# Shaping a minibinder for a 4-phosphopantetheinyl transferase

The target is a 4-phosphopantetheinyl transferase family protein from Muribaculaceae.

Target sequence: MIDTLELAGCRVYLLEFAVGDRCSGQREGEKRAVREIVESVFGDNAVLSHRPDGSPVVEGCNVEISVSHCRGVAAVAVNTDSQRIGIDIEEFRDALKKVAKKYLSPAEMERCTAPCQLLTAWTVKEALYKAAGVSGVNFANGVRLPLPESDTGEVDTPSGVKRFKVMSVDWRGRRLSIAIPCAHSFIP

Starting minibinder: QEEEETVEDLKDMARLLIALFRRSPLNPEEKEEFKESMEELAEGLKEMGNEEAYEEFERKMKRIFQ

This is the structural model for those sequences.
Amino acid sequence: MIDTLELAGCRVYLLEFAVGDRCSGQREGEKRAVREIVESVFGDNAVLSHRPDGSPVVEGCNVEISVSHCRGVAAVAVNTDSQRIGIDIEEFRDALKKVAKKYLSPAEMERCTAPCQLLTAWTVKEALYKAAGVSGVNFANGVRLPLPESDTGEVDTPSGVKRFKVMSVDWRGRRLSIAIPCAHSFIP
Amino acid sequence: QEEEETVEDLKDMARLLIALFRRSPLNPEEKEEFKESMEELAEGLKEMGNEEAYEEFERKMKRIFQ
């Protein structure tokens, strides 16, 4: 059954799927779950494709989507305002600790030490990267977590620093993070 | 059971390192550090006796560095 959340003003659809004992079943399960969500939301004839930068699109639909999956879960976020967004869903794994210096700046490493902090940081940076729509960014230093008193993350791009509102939630033992553009960051 | 968990952990590290490599432009020194990290992971997979994972990993590395 597809579950639905409202997160940062976007609708996020989530579907758990059975993960078999074999690696071959995980990839197929992910593809099937994403297809099921897209067809449920956009219709049985909906076609999911990808832009040259790898970002997903639903053909013929004037919306922005972001897709993420982890073990046993697929997630699709939909933004009807036609602005690029990013989501990421993941569960904690010790690998996040072992490679922390490759995705966190030194200052961020001082703040993010517990498993929950590392998982949030990873999912937030992935969401920010997707929302910014750029390639070749320095992930540790050029994709920045919100400061503790802020909900805004930053991404260095060739056209300047892009800023995004970030929200994170727990969902059935996973961390889900979303990044959306700051529409009017100065005056509401 | 523990060996399976360890292999999965190395696969997770490899996936994360590959994702990071594709996102960040690397100068030659950084590229060598990445290559060394990937080679250490390959060695770990081989030591655990998981030849299928080792061979798959080696193919991905060859594609990335070729």
């Amino acid at each position: 059954m597809i579950d639905t959340l409202e997160l940062a003003g976007c609708r996020v659809y989530l579907l758990e799927f059975a993960v078999g004992d074999r690696c071959s079943g995980q990839r197929e399960g992910e593809k099937r779950a994403v297809r099921e969500i897209v067809e449920s939301v956009f219709g049985d004839n909906a076609v999911l494709s990808h832009r040259p930068d790898g970002s997903p699109v639903v053909e013929g639909c004037n919306v922005e989507i972001s897709v993420s999956h982890c073990r046993g879960v697929a997630a699709v976020a939909v933004n009807t305002d036609s602005q690029r967004i990013g989501i990421d869903i993941e569960e904690f794994r010790d690998a996040l600790k072992k490679v922390a210096k490759k995705y966190l700046s030194p200052a961020e490493m001082e703040r993010c030490t517990a498993p929950c902090q590392l998982l949030t940081a990873w999912t937030v940076k992935e969401a920010l990267y997707k929302a910014a729509g750029v390639s070749g960014v320095n992930f540790a230093n050029g994709v920045r977590l919100p400061l503790p008193e802020s909900d805004t993350g930053e991404v260095d791009t060739p056209s300047g620093v892009k800023r995004f509102k970030v929200m994170s939630v727990d969902w059935r033992g996973r961390r889900l993070s979303i990044a959306i553009p700051c529409a009017h960051s100065f005056i509401p | 059971q523990e060996e399976e968990e360890t292999v999965e952990d190395l696969k997770d590290m490899a996936r994360l390192l590959i994702a990071l490599f594709r996102r960040s432009p690397l100068n030659p020194e950084e590229k060598e550090e990445f290559k060394e990290s990937m080679e250490e992971l390959a060695e770990g997979l081989k030591e655990m006796g998981n030849e299928e994972a080792y061979e798959e990993f080696e193919r991905k590395m060859k594609r990335i560095f070729q």

Every structure and binding change described here is a computer prediction, with nothing measured in the lab.

## The first two helices and the loop between them

Is S37T, in the binder's second helix, likely to harm binding? No, it is likely neutral. Threonine keeps serine's hydroxyl and adds a methyl group, but neither version can be placed reliably on the target. The starting design stays.

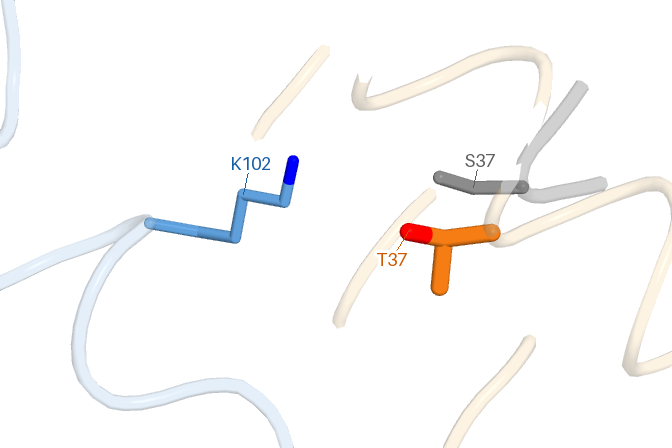
S37T near target Lys102, with the old side chain in gray, the new one in orange and target residues in blue. In every panel, a dashed line is a polar contact in that particular model; the text follows the consensus of the predictions, so the two can differ.

Does S24E, in the loop after the binder's first helix, improve, impair or maintain binding? It likely impairs it and is dropped. Glutamate adds length and negative charge, but with no settled binding position before or after, contacts cannot explain the loss.

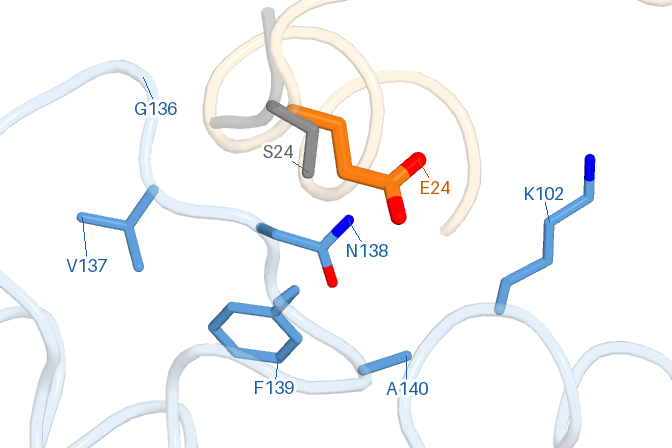
S24E with target Lys102 and the stretch from Gly136 to Ala140.

What do L16G and L17E in the first helix, together with S24A, mean for target engagement? Probably weaker engagement. The binder trades two hydrophobic leucines for a flexible glycine and a charged glutamate, and loses a loop hydroxyl. Its placement remains uncertain, and no single substitution can be blamed.

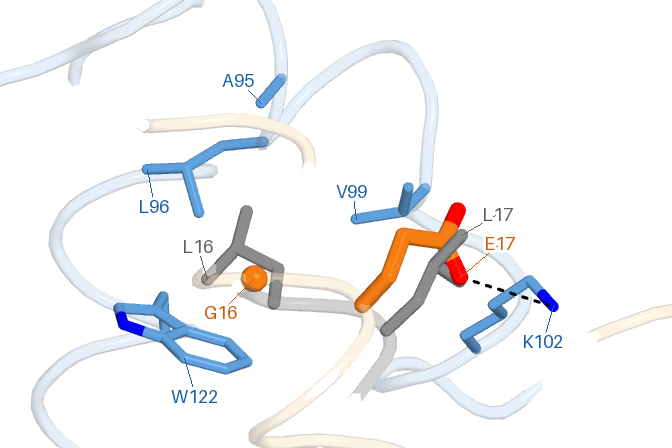
L16G and L17E with target Ala95, Leu96, Val99, Lys102 and Trp122.

Are R15A, L20K and R23E, all in the first helix, likely to harm binding? Yes, the set is predicted to be harmful. It removes one positive charge, puts another in place of a leucine and reverses a third. There is still no dependable interface to show which change matters.

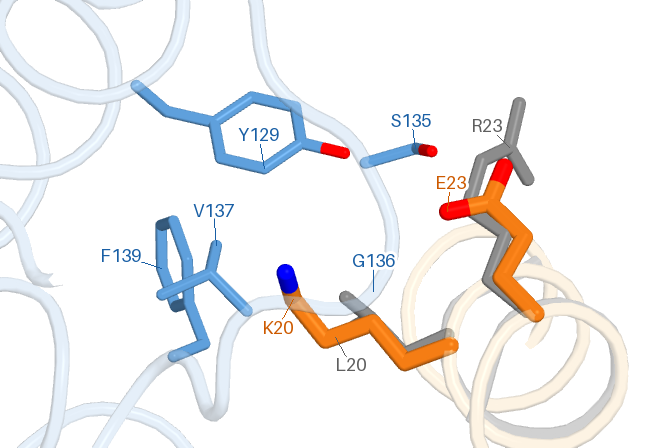
R23E and L20K near target Tyr129, Val137 and Phe139, with the old binder laid onto the new pose.

Would S24N strengthen, weaken or preserve binding? It likely preserves it. The short, neutral asparagine seems better tolerated in this binder loop than glutamate, although the complex remains too uncertain to say why.

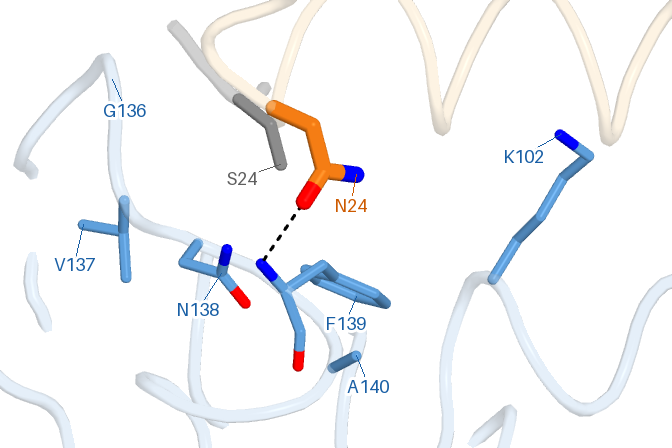
S24N with target Lys102 and residues Gly136 to Ala140.

How does engagement respond to L20Q, R23W and S24Q together? It probably weakens. Two polar amides and a bulky ring around the end of the first helix leave the binder without a convincing place to sit. The starting sequence remains the best design so far.

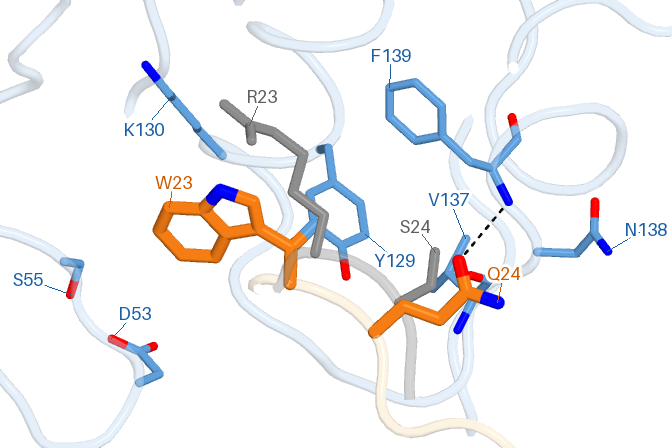
R23W and S24Q near target Tyr129, Lys130 and Val137 to Phe139, with the old binder laid onto the new pose.

Is A19Y, in the first helix, likely to hurt binding? No, it is predicted to be highly beneficial, giving a new best design so far. With Ala19 the binder has no well-defined position. With Tyr19 it docks, resting the ring against target Trp122 and Glu126 and hydrogen bonding to that glutamate. Tyrosine plausibly serves as an anchor because it offers both a broad aromatic face and a polar tip, neither of which alanine has.

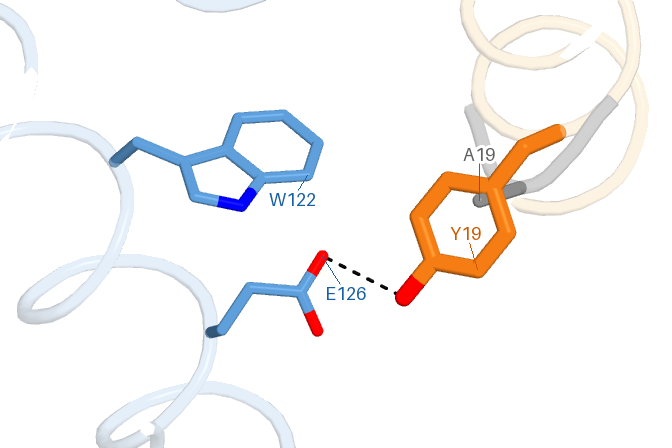
A19Y with target Trp122 and Glu126.

## The binder's N-terminal end

Does E5Y, just ahead of the first helix, improve, impair or maintain binding? It likely maintains it and is not adopted. Binder Glu5 only grazes target Lys98, whereas tyrosine lies against it. Meanwhile, binder Met13 loses its contact with target Val99, which may offset the gain.

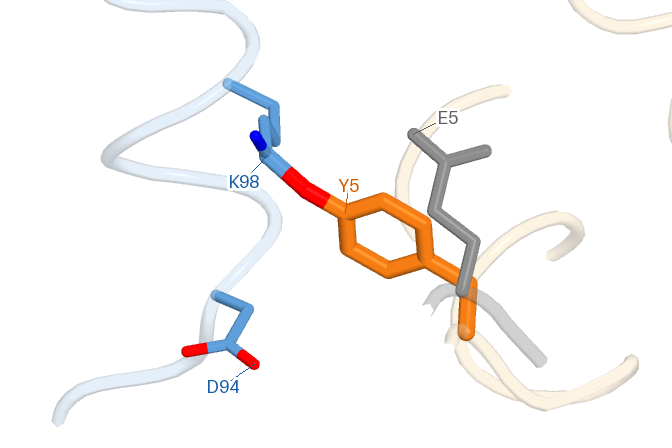
E5Y with target Asp94 and Lys98.

What does D9V, early in the first helix, do to engagement? Probably nothing appreciable. Binder Asp9 sits near target Asp94, putting two negative charges close together. Valine removes that pairing and touches target Asp94 and Lys98. The chemistry looks attractive, but is not enough here to displace the best design so far.

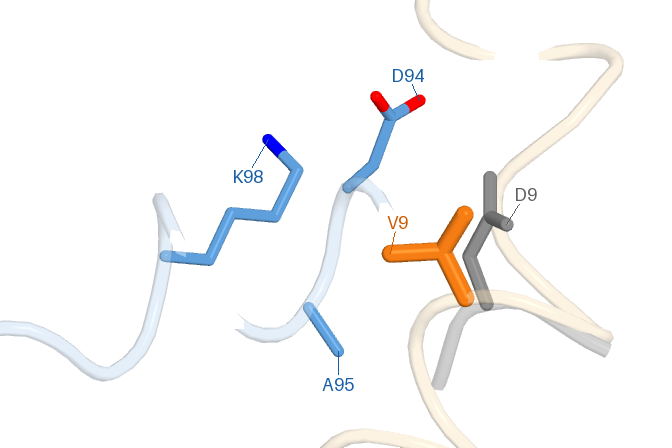
D9V with target Asp94, Ala95 and Lys98.

## The target's aromatic patch and lysines

Are Y19W, R23L and F34T together likely to harm binding? Yes, the predicted harm is large. Beforehand, binder Tyr19 meets target Trp122 and Glu126, binder Arg23 leans on target Tyr129, and binder Phe34 lies against target Lys102. Afterward, the binder can no longer be placed reliably. Losing the tyrosine anchor is a plausible cause, but the three effects cannot be separated.

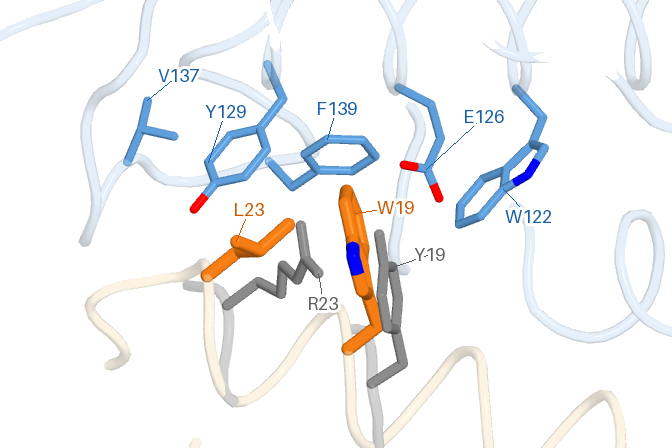
R23L and Y19W with target Trp122, Glu126, Tyr129, Val137 and Phe139.

Would F34W alone, in the second helix, strengthen, weaken or preserve binding? It likely weakens it, so phenylalanine stays. Both rings contact target Lys102, and binder Arg23 even gains a backbone hydrogen bond with target Val137. The contacts do not explain the loss, though the larger ring may fit less comfortably.

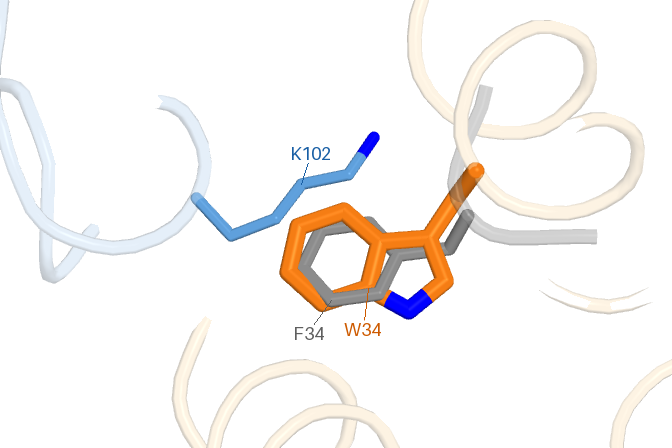
F34W with target Lys102.

What happens to engagement when E5Y and D9V are combined with R23I? It probably grows stronger, and all three substitutions are carried forward. Binder Tyr5 again makes fuller contact with target Lys98, and binder Val9 replaces the like charge beside target Asp94. Where binder Arg23 rested on target Tyr129, isoleucine reaches both Tyr129 and Phe139.

A branched hydrocarbon should suit those aromatic rings. Since the other two substitutions look neutral separately, R23I is a tempting explanation, but it is not tested alone and the gain may need the combination.

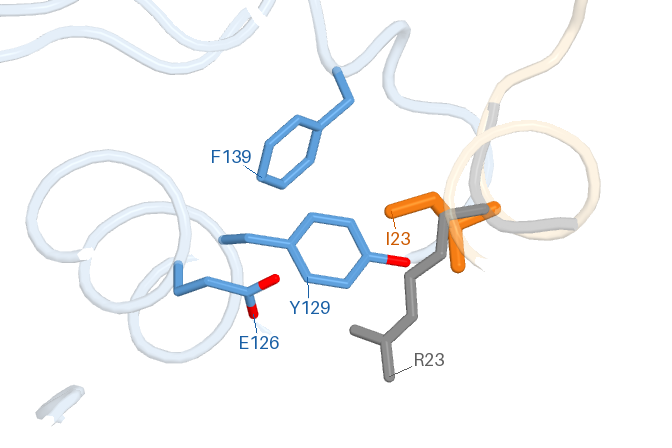
R23I with target Glu126, Tyr129 and Phe139.

Is Y5M, near the binder's N-terminus, likely to be harmful? No, it is likely neutral, and tyrosine is retained. Methionine lies against target Lys98 as tyrosine does, suggesting that this contact does not require a ring.

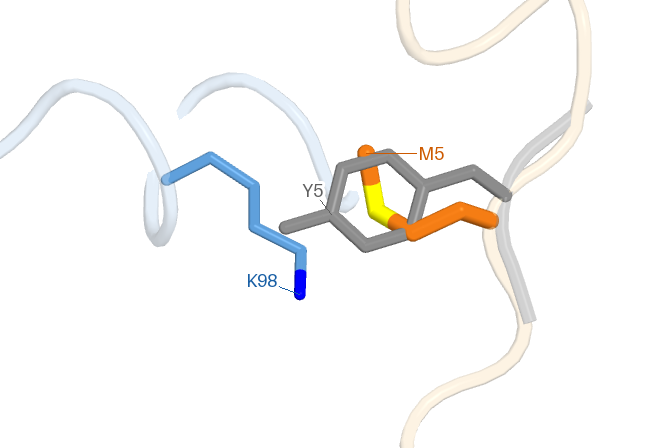
Y5M with target Lys98.

Does Y19H improve, impair or maintain binding? It likely impairs it, so the binder keeps Tyr19. Histidine still touches target Trp122 and hydrogen bonds to target Glu126, but loses tyrosine's close packing against that glutamate. The hydrogen bond alone seems insufficient, and the larger ring's reach and fit probably matter too.

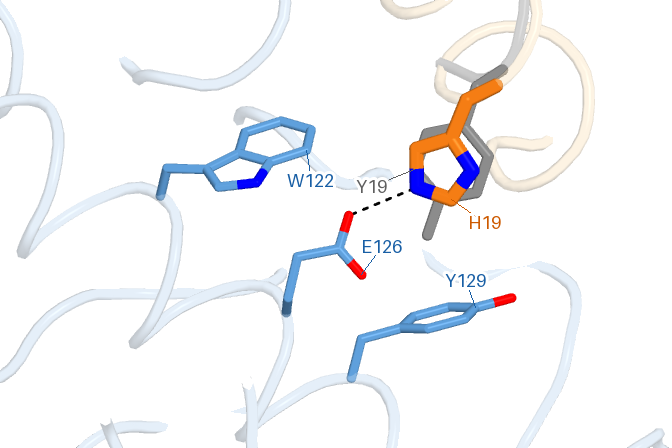
Y19H with target Trp122, Glu126 and Tyr129.

## The facing loops and surrounding helices

How does P25T, in the loop after the first helix, affect engagement? It probably strengthens it, and joins the best design so far. Binder Pro25 rests against target Gly136 and Val137. Threonine keeps the Gly136 contact, forms a backbone-to-backbone hydrogen bond with Val137 and adds a backbone hydrogen bond to target Asn138. Binder Glu30 also gains a hydrogen bond to that asparagine.

Proline restricts the backbone and lacks an amide hydrogen, so replacing it may let the two loops pair more closely.

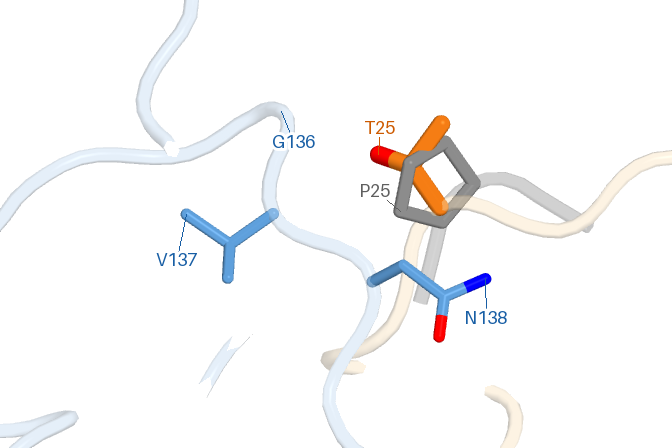
P25T with target Gly136, Val137 and Asn138.

Is R63A, in the binder's third helix, likely to damage binding? No, it is likely neutral and is not kept. Neither arginine nor alanine makes lasting contact with the target, consistent with this charge mattering little to the interface.

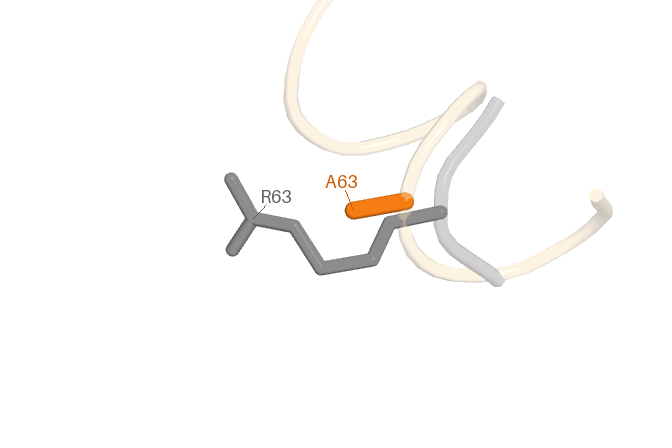
R63A, with no target residue close enough to be drawn.

Would L16I, E29G and E33D together strengthen, weaken or preserve binding? They likely preserve it, leaving the best design so far unchanged. Isoleucine meets the same target residues as binder Leu16, namely Ala95, Val99 and Trp122, so that hydrophobic patch stays covered. In the second helix, both before and after, position 29 has no consistent target partner and position 33 only brushes target Lys102.

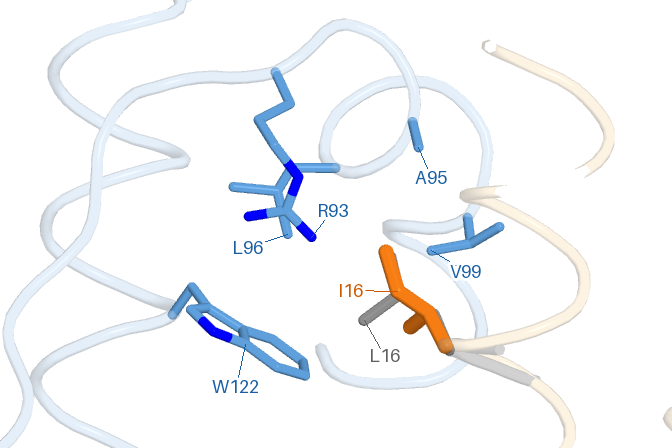
L16I with target Arg93, Ala95, Leu96, Val99 and Trp122.

What do E33D and S37F in the second helix, plus K62N in the third, mean for engagement? Probably no change, and they are set aside. Binder Ser37 hydrogen bonds to target Lys102, while phenylalanine instead presses against target Val99 and Lys102, possibly an even trade. Binder position 33 still just skims that lysine, and position 62 has no regular target contact in either form.

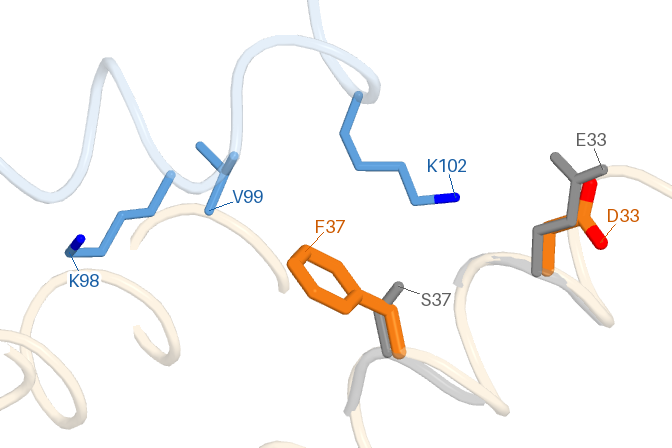
S37F and E33D with target Lys98, Val99 and Lys102.

## The assembled interface

The best design overall carries E5Y, D9V, A19Y, R23I and P25T. It has a confidently modelled interface and is predicted to bind far better than the start.

Final sequence: QEEEYTVEVLKDMARLLIYLFRISTLNPEEKEEFKESMEELAEGLKEMGNEEAYEEFERKMKRIFQ

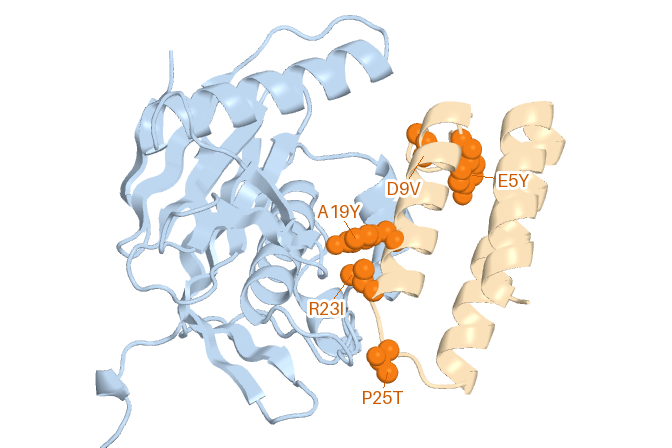
The whole final complex, with the target in pale blue, the binder in pale orange and side chains that differ from the start as orange spheres.

## What this target wants from a binder

Above all, the predictions favor tyrosine at binder position 19, packing against target Trp122 and hydrogen bonding to target Glu126. Around it they favor a hydrophobic helix face. Binder Met13, Leu16, Leu17 and Leu20 together cover a surface that includes target Ala95, Val99, Tyr103 and Trp122, and binder Ile23 extends the coverage to target Tyr129 and Phe139.

In the binder's loop, they favor threonine over proline at position 25, with backbone bonding to target Val137 and Asn138. Other polar links frame the modelled interface: binder Asp12 forms a salt bridge with target Arg93, while binder Ser24, Glu30 and Ser37 hydrogen bond to the target's Phe139 backbone, Asn138 and Lys102, respectively. Binder positions 5, 9, 37 and 63 appear to allow some variety.

The predictions argue against histidine at binder position 19, glutamate at 24 and tryptophan in place of Phe34. Swapping the first helix's interface leucines for glycine or for polar or charged residues also looks unwise, although that evidence comes only from combined substitutions in designs with no settled binding position.